# An antibody Fv against an integrase DNA-binding domain

The target is an integrase DNA-binding domain-containing protein from unclassified Elusimicrobiota, possibly just one domain of it.

Target sequence: MGHFFRSNYLDLNDRLKARLKELPRGSILKRRIGRHEYFYLKVRDGNRVRSRYLGKKKPEEMEKAIKERRLLKQQLKEVEGNMKLLARLEKRRNRGRAVSKAPKAL

Starting Fv: VH: EVKLEESGGGLVQPGGSMKLSCAASGFGSKWYPFDWVRQSPEKGLEWVAEIDTKNNDYATNYAESVKGRFTISRDDSRSVVYLQMNNLKPEDTGIYYCTGEEFEYWGQGTTLTVSS VL: DIVLTQSPASLAVSLGQRATISCRASESLYFLDENYLNWFQQKAGQPPKFLIYAGTNLYSGVPARFSGSGSGTDFSLIIHPVEEDDTAVYFCQQGVKHPFTFGGGTKLEIK

A model of the two together, with the target as the first chain:
Amino acid sequence: MGHFFRSNYLDLNDRLKARLKELPRGSILKRRIGRHEYFYLKVRDGNRVRSRYLGKKKPEEMEKAIKERRLLKQQLKEVEGNMKLLARLEKRRNRGRAVSKAPKAL
Amino acid sequence: EVKLEESGGGLVQPGGSMKLSCAASGFGSKWYPFDWVRQSPEKGLEWVAEIDTKNNDYATNYAESVKGRFTISRDDSRSVVYLQMNNLKPEDTGIYYCTGEEFEYWGQGTTLTVSS
Amino acid sequence: DIVLTQSPASLAVSLGQRATISCRASESLYFLDENYLNWFQQKAGQPPKFLIYAGTNLYSGVPARFSGSGSGTDFSLIIHPVEEDDTAVYFCQQGVKHPFTFGGGTKLEIK
């Protein structure tokens, strides 16, 4: 039972990770200089923020993809949390079985 | 794992043509511009061409030394970037690198030799 | 075109000491609150490897002994302490306007 659920979470985990690799990270910033607009992608790199120029056209498809990425990243955190919970529950079951067998007088 | 893999280099005579390919994997390559950069002992690292994203209409930019002879293009469905090189000259000899995400990622390079 | 002039062309530094590599730009690389100057490391037979972006920012995964300083037209790459693995050629690169350009490179050798 625990093995079946862990296997399903591993499959979902792999699919989420694969999709997340295809989606852009960061946030879109608009800068205005005079009457001209400039769009930038702000990406976290460790404790710093890296800016990447995107052009003068609003990047609507990228903005949607960034939102999708954030949703999938939240879903991945939930999946990974469930996998850790299942792994701890399996360890307690295995330790309980080992303890019930360990006091065998030889 | 981000990977850029160039192919298509080789030996070609002056005036000849060659097409390079760059296969991108491990990231969403369609969201980022790509560049070709070449390297030779005489000129060092030299930027050659850039192709922008669909959002910016796949706009291209070229070094003056290759304008009219080289054409950069991309196929986002296959995650591949191309460099068509025509009317090749000995000074085009070098290692050609595919680069992505503002020079953050580089391939291993493919060598072009233009010689009689 | 923006010309990037690196100095020295080569240097030899004792293990554990400080190496300083200079990059001077013919025009300011400062635009919209950032400097568009990157540093790369290239070991023999390998492609360039990203080290520093925006003049001073260490790229993730690069050892803390690498640092960048400067703004506008004058930039430095600092390696301290220098290790044997740092034998390479180092390049600066500007991304502020087309055509993008590279410095001529600085060869670092460990004594």

The site spans strands rich in basic residues, including R31, R48, R50 and R52, along with neighboring loops and a helical patch around E61, M62 and A65. Binder residues carry H: or L: for the heavy or light chain, target residues have no prefix, and numbering is sequential along each chain. All structures and binding changes here are computed predictions, not measurements.

## The light chain and the strands

The first candidate is H:F27Y + L:F31Y + L:E34M + L:Y53E. H:F27 grazes K21 and E22, L:F31 has no stable contact, L:E34 hydrogen-bonds to S51, and L:Y53 hydrogen-bonds to D45 while resting on R50. This variant's engagement with the target likely fades. The new tyrosines make only glancing contact. L:E53 forms a salt bridge with R50, but the bonds to D45 and S51 go, and L:Y59 replaces L:F50 against R50. The added charge pair may not repay those losses.

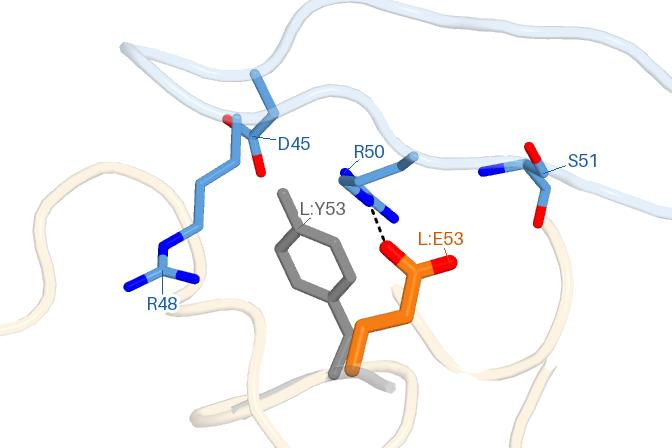
L:Y53E near D45, R48, R50 and S51, with the old side chain gray, the new one orange and the target's residues blue. Dashes in these pictures mark polar contacts in a single prediction; the text goes by what most predictions agree on, which may be fewer bonds.

## The heavy-chain loops

Next is H:W31A + H:Y32M + H:N55R + H:E102I. H:W31 lies against P24, E61, M62 and A65 and hydrogen-bonds to the E22 backbone, while H:Y32 brushes the target nearby. H:N55 bonds with K57 and touches P59, and H:E102 leans on R52. Predicted binding is sharply reduced, and the model cannot place the Fv reliably. Stripping away the tryptophan's broad ring is a plausible cause, though any of the mutations could contribute.

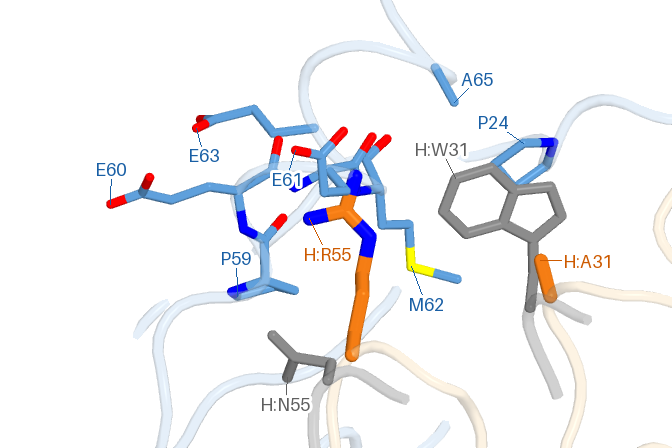
H:N55R and H:W31A laid onto the earlier design's pose, near P24, P59, E61, M62 and A65.

H:N56L changes only the asparagine that hydrogen-bonds to the L54 backbone. Per the model, it probably impairs recognition severely, leaving no dependable binding arrangement. Leucine is similar in size but cannot hydrogen-bond through its side chain, which suggests that the polar amide matters.

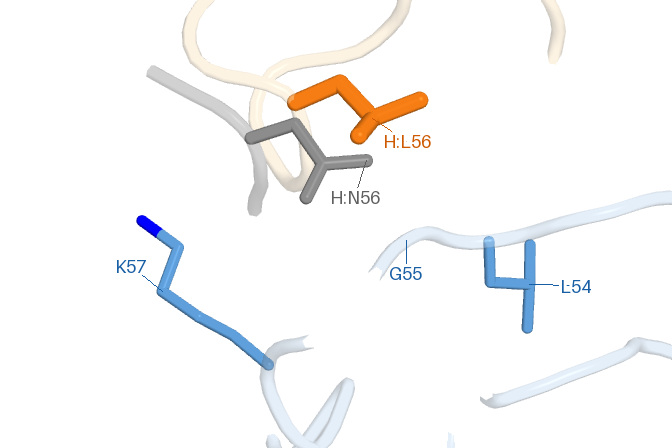
H:N56L beside L54, G55 and K57.

## Around R48, R50 and R52

L:N57S shortens a CDR-L2 residue that lies against R48 and hydrogen-bonds to it. The mutation is predicted to make the binder stickier, and it enters the working design. Serine only skims R48, so the contacts do not explain the gain.

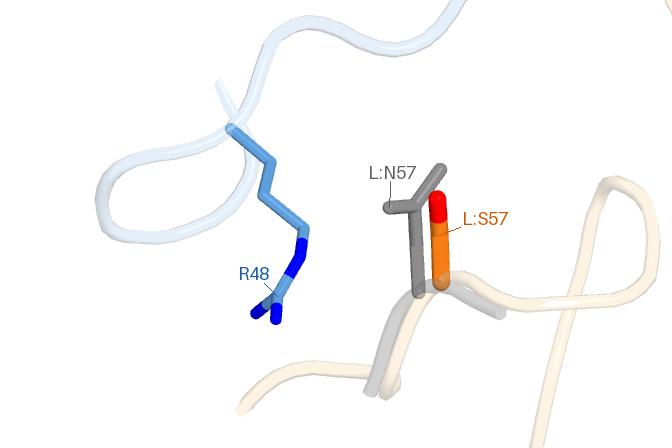
L:N57S next to R48.

The following candidate is H:D57S + H:E104M + L:S57E + L:L58Y. H:D57 forms a salt bridge with K57, H:E104 pairs with R50 and R52, and both light-chain residues sit at the edge of R48. Engagement likely weakens. H:S57 and H:M104 give up their salt bridges, although methionine still touches R50. L:Y58 settles against R48 and H:E101 pairs with R50, but L:Y53 loses its bond to D45. Removing acids that face basic residues probably contributes to the decline.

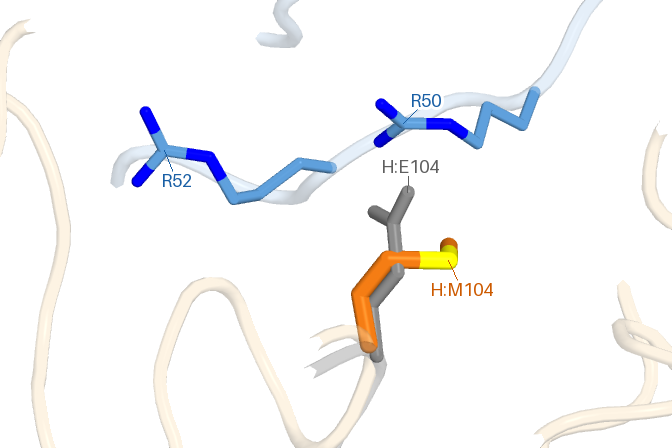
H:E104M with R50 and R52.

H:E101P replaces a CDR-H3 glutamate that forms a salt bridge with R52 and a backbone hydrogen bond to R50. Predicted binding is improved, and the proline is carried forward. It still rests on R52, while neighboring H:E102 gains a salt bridge with R50. Proline restricts the backbone, so it may hold the loop in a shape that presents the remaining acids well.

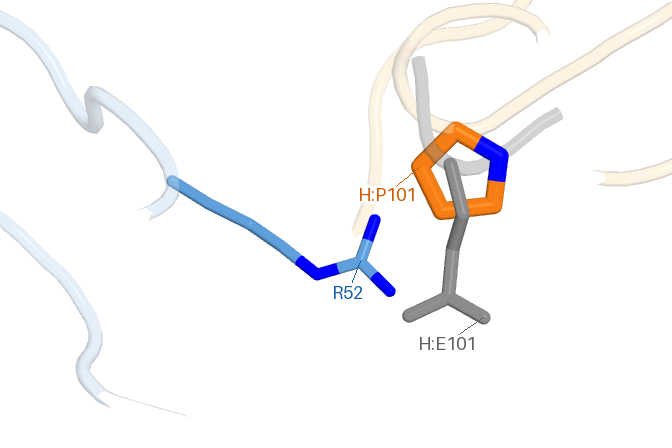
H:E101P against R52.

## CDR-H1 and the helical patch

H:F27D alters the phenylalanine that only grazes K21 and E22. Per the model, recognition probably suffers greatly. Aspartate stays marginally in touch with K21, and so small a contact change hardly explains the result. The ring may support the loop from within, or a negative charge may be unwelcome near E22.

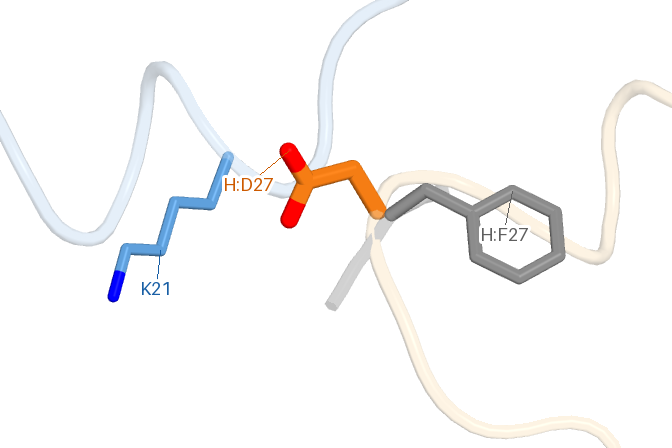
H:F27D near K21.

In H:G28S + H:W31F + H:P101L + L:D33G, the outgoing residues provide a backbone-to-backbone bond with K21, the tryptophan's hold on the helical patch, contact with R52 and a salt bridge with R31, respectively. The binder is expected to become less sticky. H:F31 covers the same patch but lacks the ring nitrogen that bonds to E22. H:S28 trades the K21 bond for contact with E22, L23 and P24, and L:G33 lets go of R31. H:L101 gains a backbone bond to R52, while H:E102 loses both its arginines. Added nonpolar contact seems a poor exchange for these polar links.

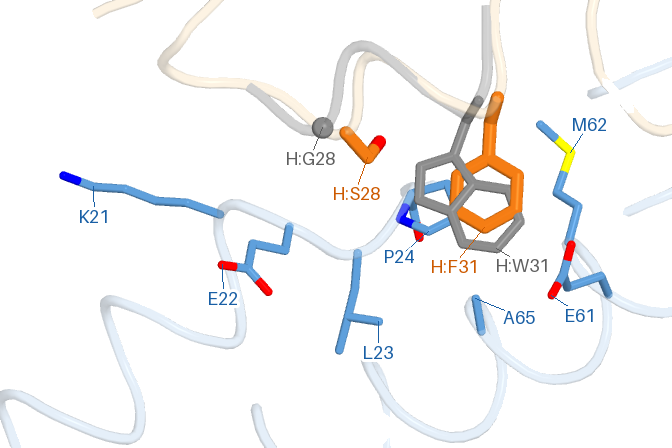
H:W31F and H:G28S among K21, E22, L23, P24, E61, M62 and A65.

H:G28P + H:W31T + L:Y53L + L:S60T revisits the same glycine and tryptophan, together with light-chain residues that touch and hydrogen-bond to D45. Engagement likely fades drastically, and no trustworthy complex emerges. Proline has no backbone NH, threonine covers far less surface than tryptophan, and leucine lacks tyrosine's hydroxyl. Any of these could matter.

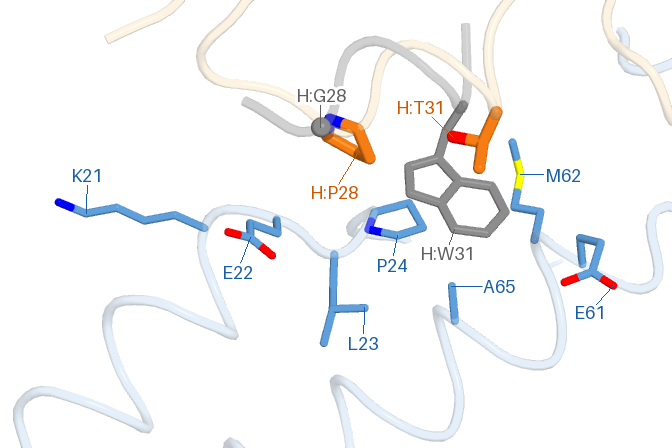
H:W31T and H:G28P near K21, E22, P24, E61, M62 and A65.

H:K30R exchanges a lysine that makes no lasting contact with the target. Predicted binding is essentially unchanged, so the working design keeps lysine. Arginine finds no partner either, as might be expected when charge is conserved at the rim of an interface.

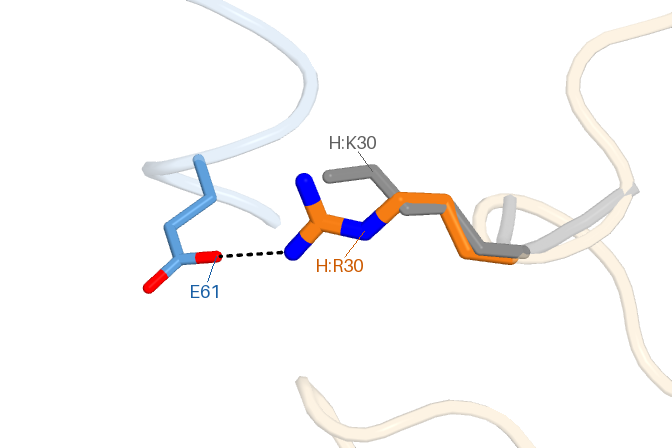
H:K30R in the vicinity of E61.

## Along the strands

H:P101L + H:E104L + L:L58Y + L:S60K starts from proline against R52, glutamate paired with R50 and R52, leucine brushing D45 and R48, and serine bonded to D45. Per the model, recognition is probably badly impaired. H:L101 keeps its contact, but H:L104 only grazes R52, L:Y58 skims G46 and N47, and L:K60 disengages. R50 also loses H:E102 and L:F50. As with methionine earlier, a nonpolar residue at H:104 cannot balance the arginines' charge, which may explain part of the drop.

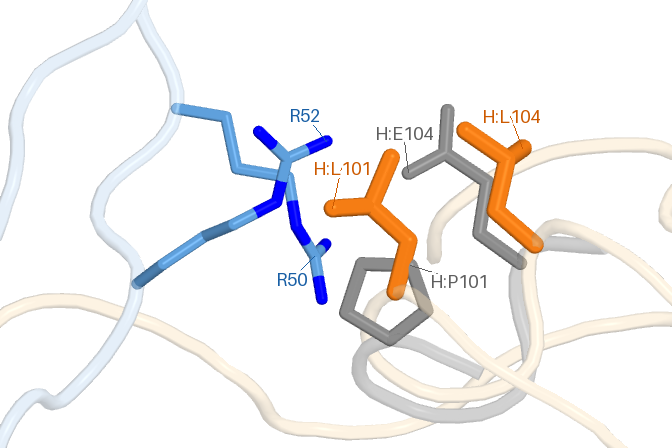
H:E104L and H:P101L facing R50 and R52.

H:N56T returns to the asparagine bonded to the L54 backbone. It is predicted to leave the binder far less sticky. Threonine scarcely reaches L54, and the salt bridges from H:D57 to K57 and H:E102 to R50 disappear, despite a new one from H:K54 to E61. Taken with the leucine result, this suggests the position needs asparagine's reach and geometry as well as its polarity.

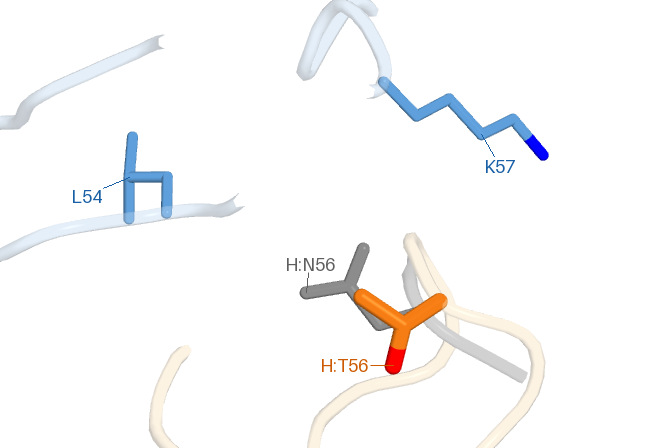
H:N56T beside L54 and K57.

The next candidate combines H:K30R + H:E102D + L:F31L + L:L32R. H:K30 has no partner, H:E102 pairs with R50 and leans on R52, L:F31 brushes Y38, and L:L32 rests against I33 and Y38. Engagement likely intensifies, and all of these mutations join the working design. L:R32 preserves the leucine's contacts while adding a hydrogen bond to Y40 and a backbone bond to R31. H:D102 pairs with R52, which also gains contact with H:Y32 and a backbone bond from H:P101. Since H:R30 and L:L31 stay clear of the target, the other mutations are the likelier contributors, though neither is tested alone.

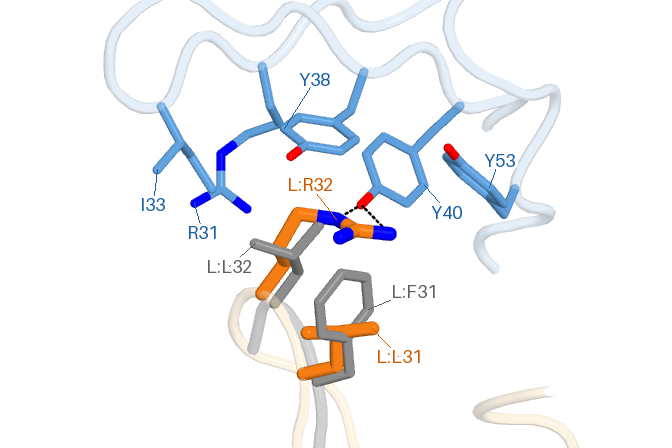
L:L32R and L:F31L near R31, I33, Y38, Y40 and Y53.

H:E104D shortens the acid that touches R50 and pairs with both R50 and R52. Computed binding is about the same, and glutamate stays. Aspartate keeps the salt bridges, although its close fit against R50 and the H:Y32 contact with R52 lapse. Charge appears to matter more than length here.

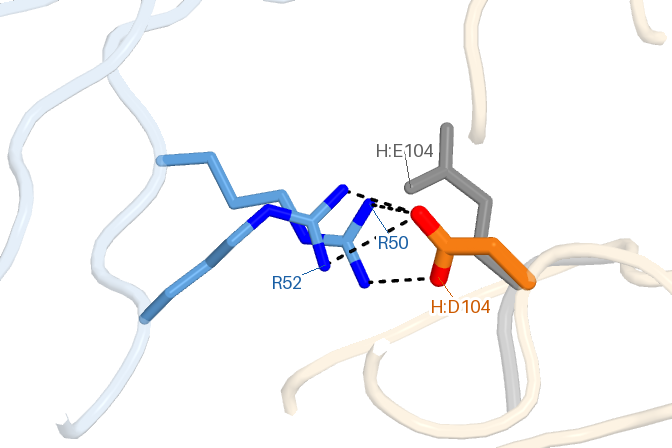
H:E104D with R50 and R52.

## Around D45 and R48

In H:F27L + H:N56G + L:D33N + L:Y59E, the outgoing residues graze K21 and E22, bond to L54, pair with R31 and lie against D45, respectively. Per the model, recognition probably deteriorates sharply. H:L27 remains peripheral, H:G56 loses L54, L:N33 gives up the salt bridge, and L:E59 puts a negative charge close to D45. Repulsion may add to the cost of losing an asparagine already predicted to be sensitive.

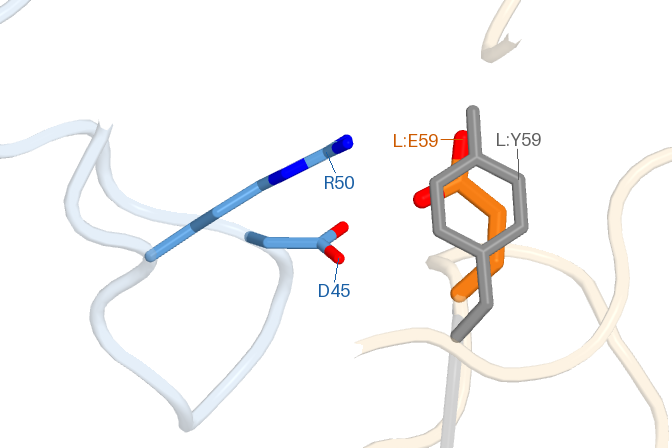
L:Y59E near D45 and R50.

L:L58G removes the side chain from a residue whose backbone hydrogen-bonds to R48. The binder is predicted to be no more or less sticky, so leucine remains. Glycine keeps the bond and L:S57 settles against R48, suggesting that the backbone does the work here.

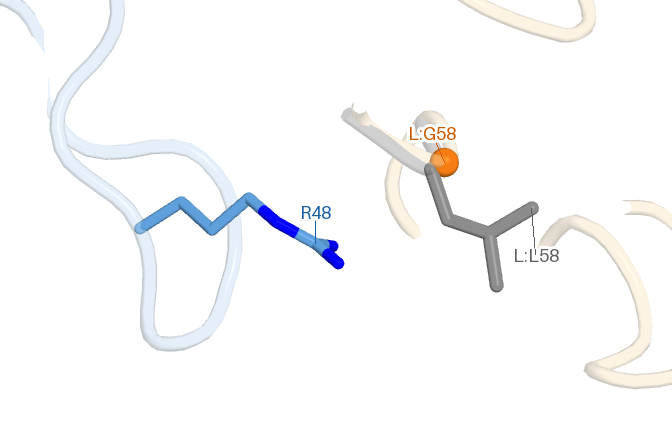
L:L58G next to R48.

## What the target wants

The best design carries H:K30R + H:E101P + H:E102D + L:F31L + L:L32R + L:N57S. Its predicted binding is far better than the starting Fv's, and the model is confident in its interface.

Final Fv: VH: EVKLEESGGGLVQPGGSMKLSCAASGFGSRWYPFDWVRQSPEKGLEWVAEIDTKNNDYATNYAESVKGRFTISRDDSRSVVYLQMNNLKPEDTGIYYCTGPDFEYWGQGTTLTVSS VL: DIVLTQSPASLAVSLGQRATISCRASESLYLRDENYLNWFQQKAGQPPKFLIYAGTSLYSGVPARFSGSGSGTDFSLIIHPVEEDDTAVYFCQQGVKHPFTFGGGTKLEIK

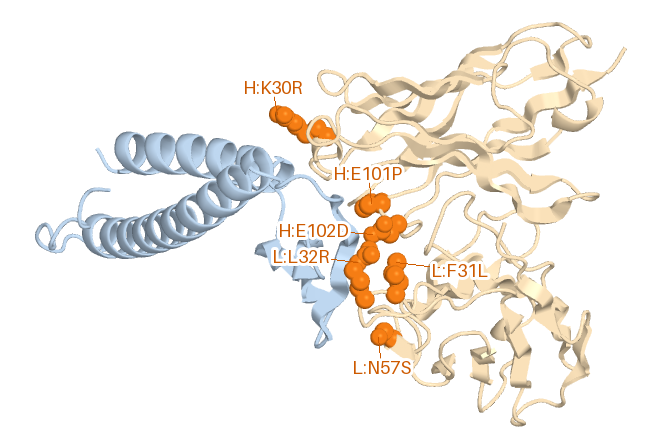
The final complex, with the target pale blue, the binder pale orange and side chains that differ from the start shown as orange spheres.

The predictions favor acids facing the target's basic residues: aspartate at H:102 and either acid at H:104 for R52 and R50, with H:D57 for K57 and L:D33 for R31. Yet proline outperforms glutamate at H:101, and serine outperforms asparagine at L:57 despite making less contact. Single mutations most clearly support keeping H:N56 for the L54 backbone and avoiding aspartate at H:27.

Evidence from combined mutations is less certain. It favors H:W31 on the helical patch, H:G28 beside K21, the long, polar-tipped L:R32 across I33, Y38 and Y40, and L:Y53, L:Y59 and L:S60 around D45. It argues against shrinking the tryptophan, making H:104 nonpolar or placing an acid beside D45.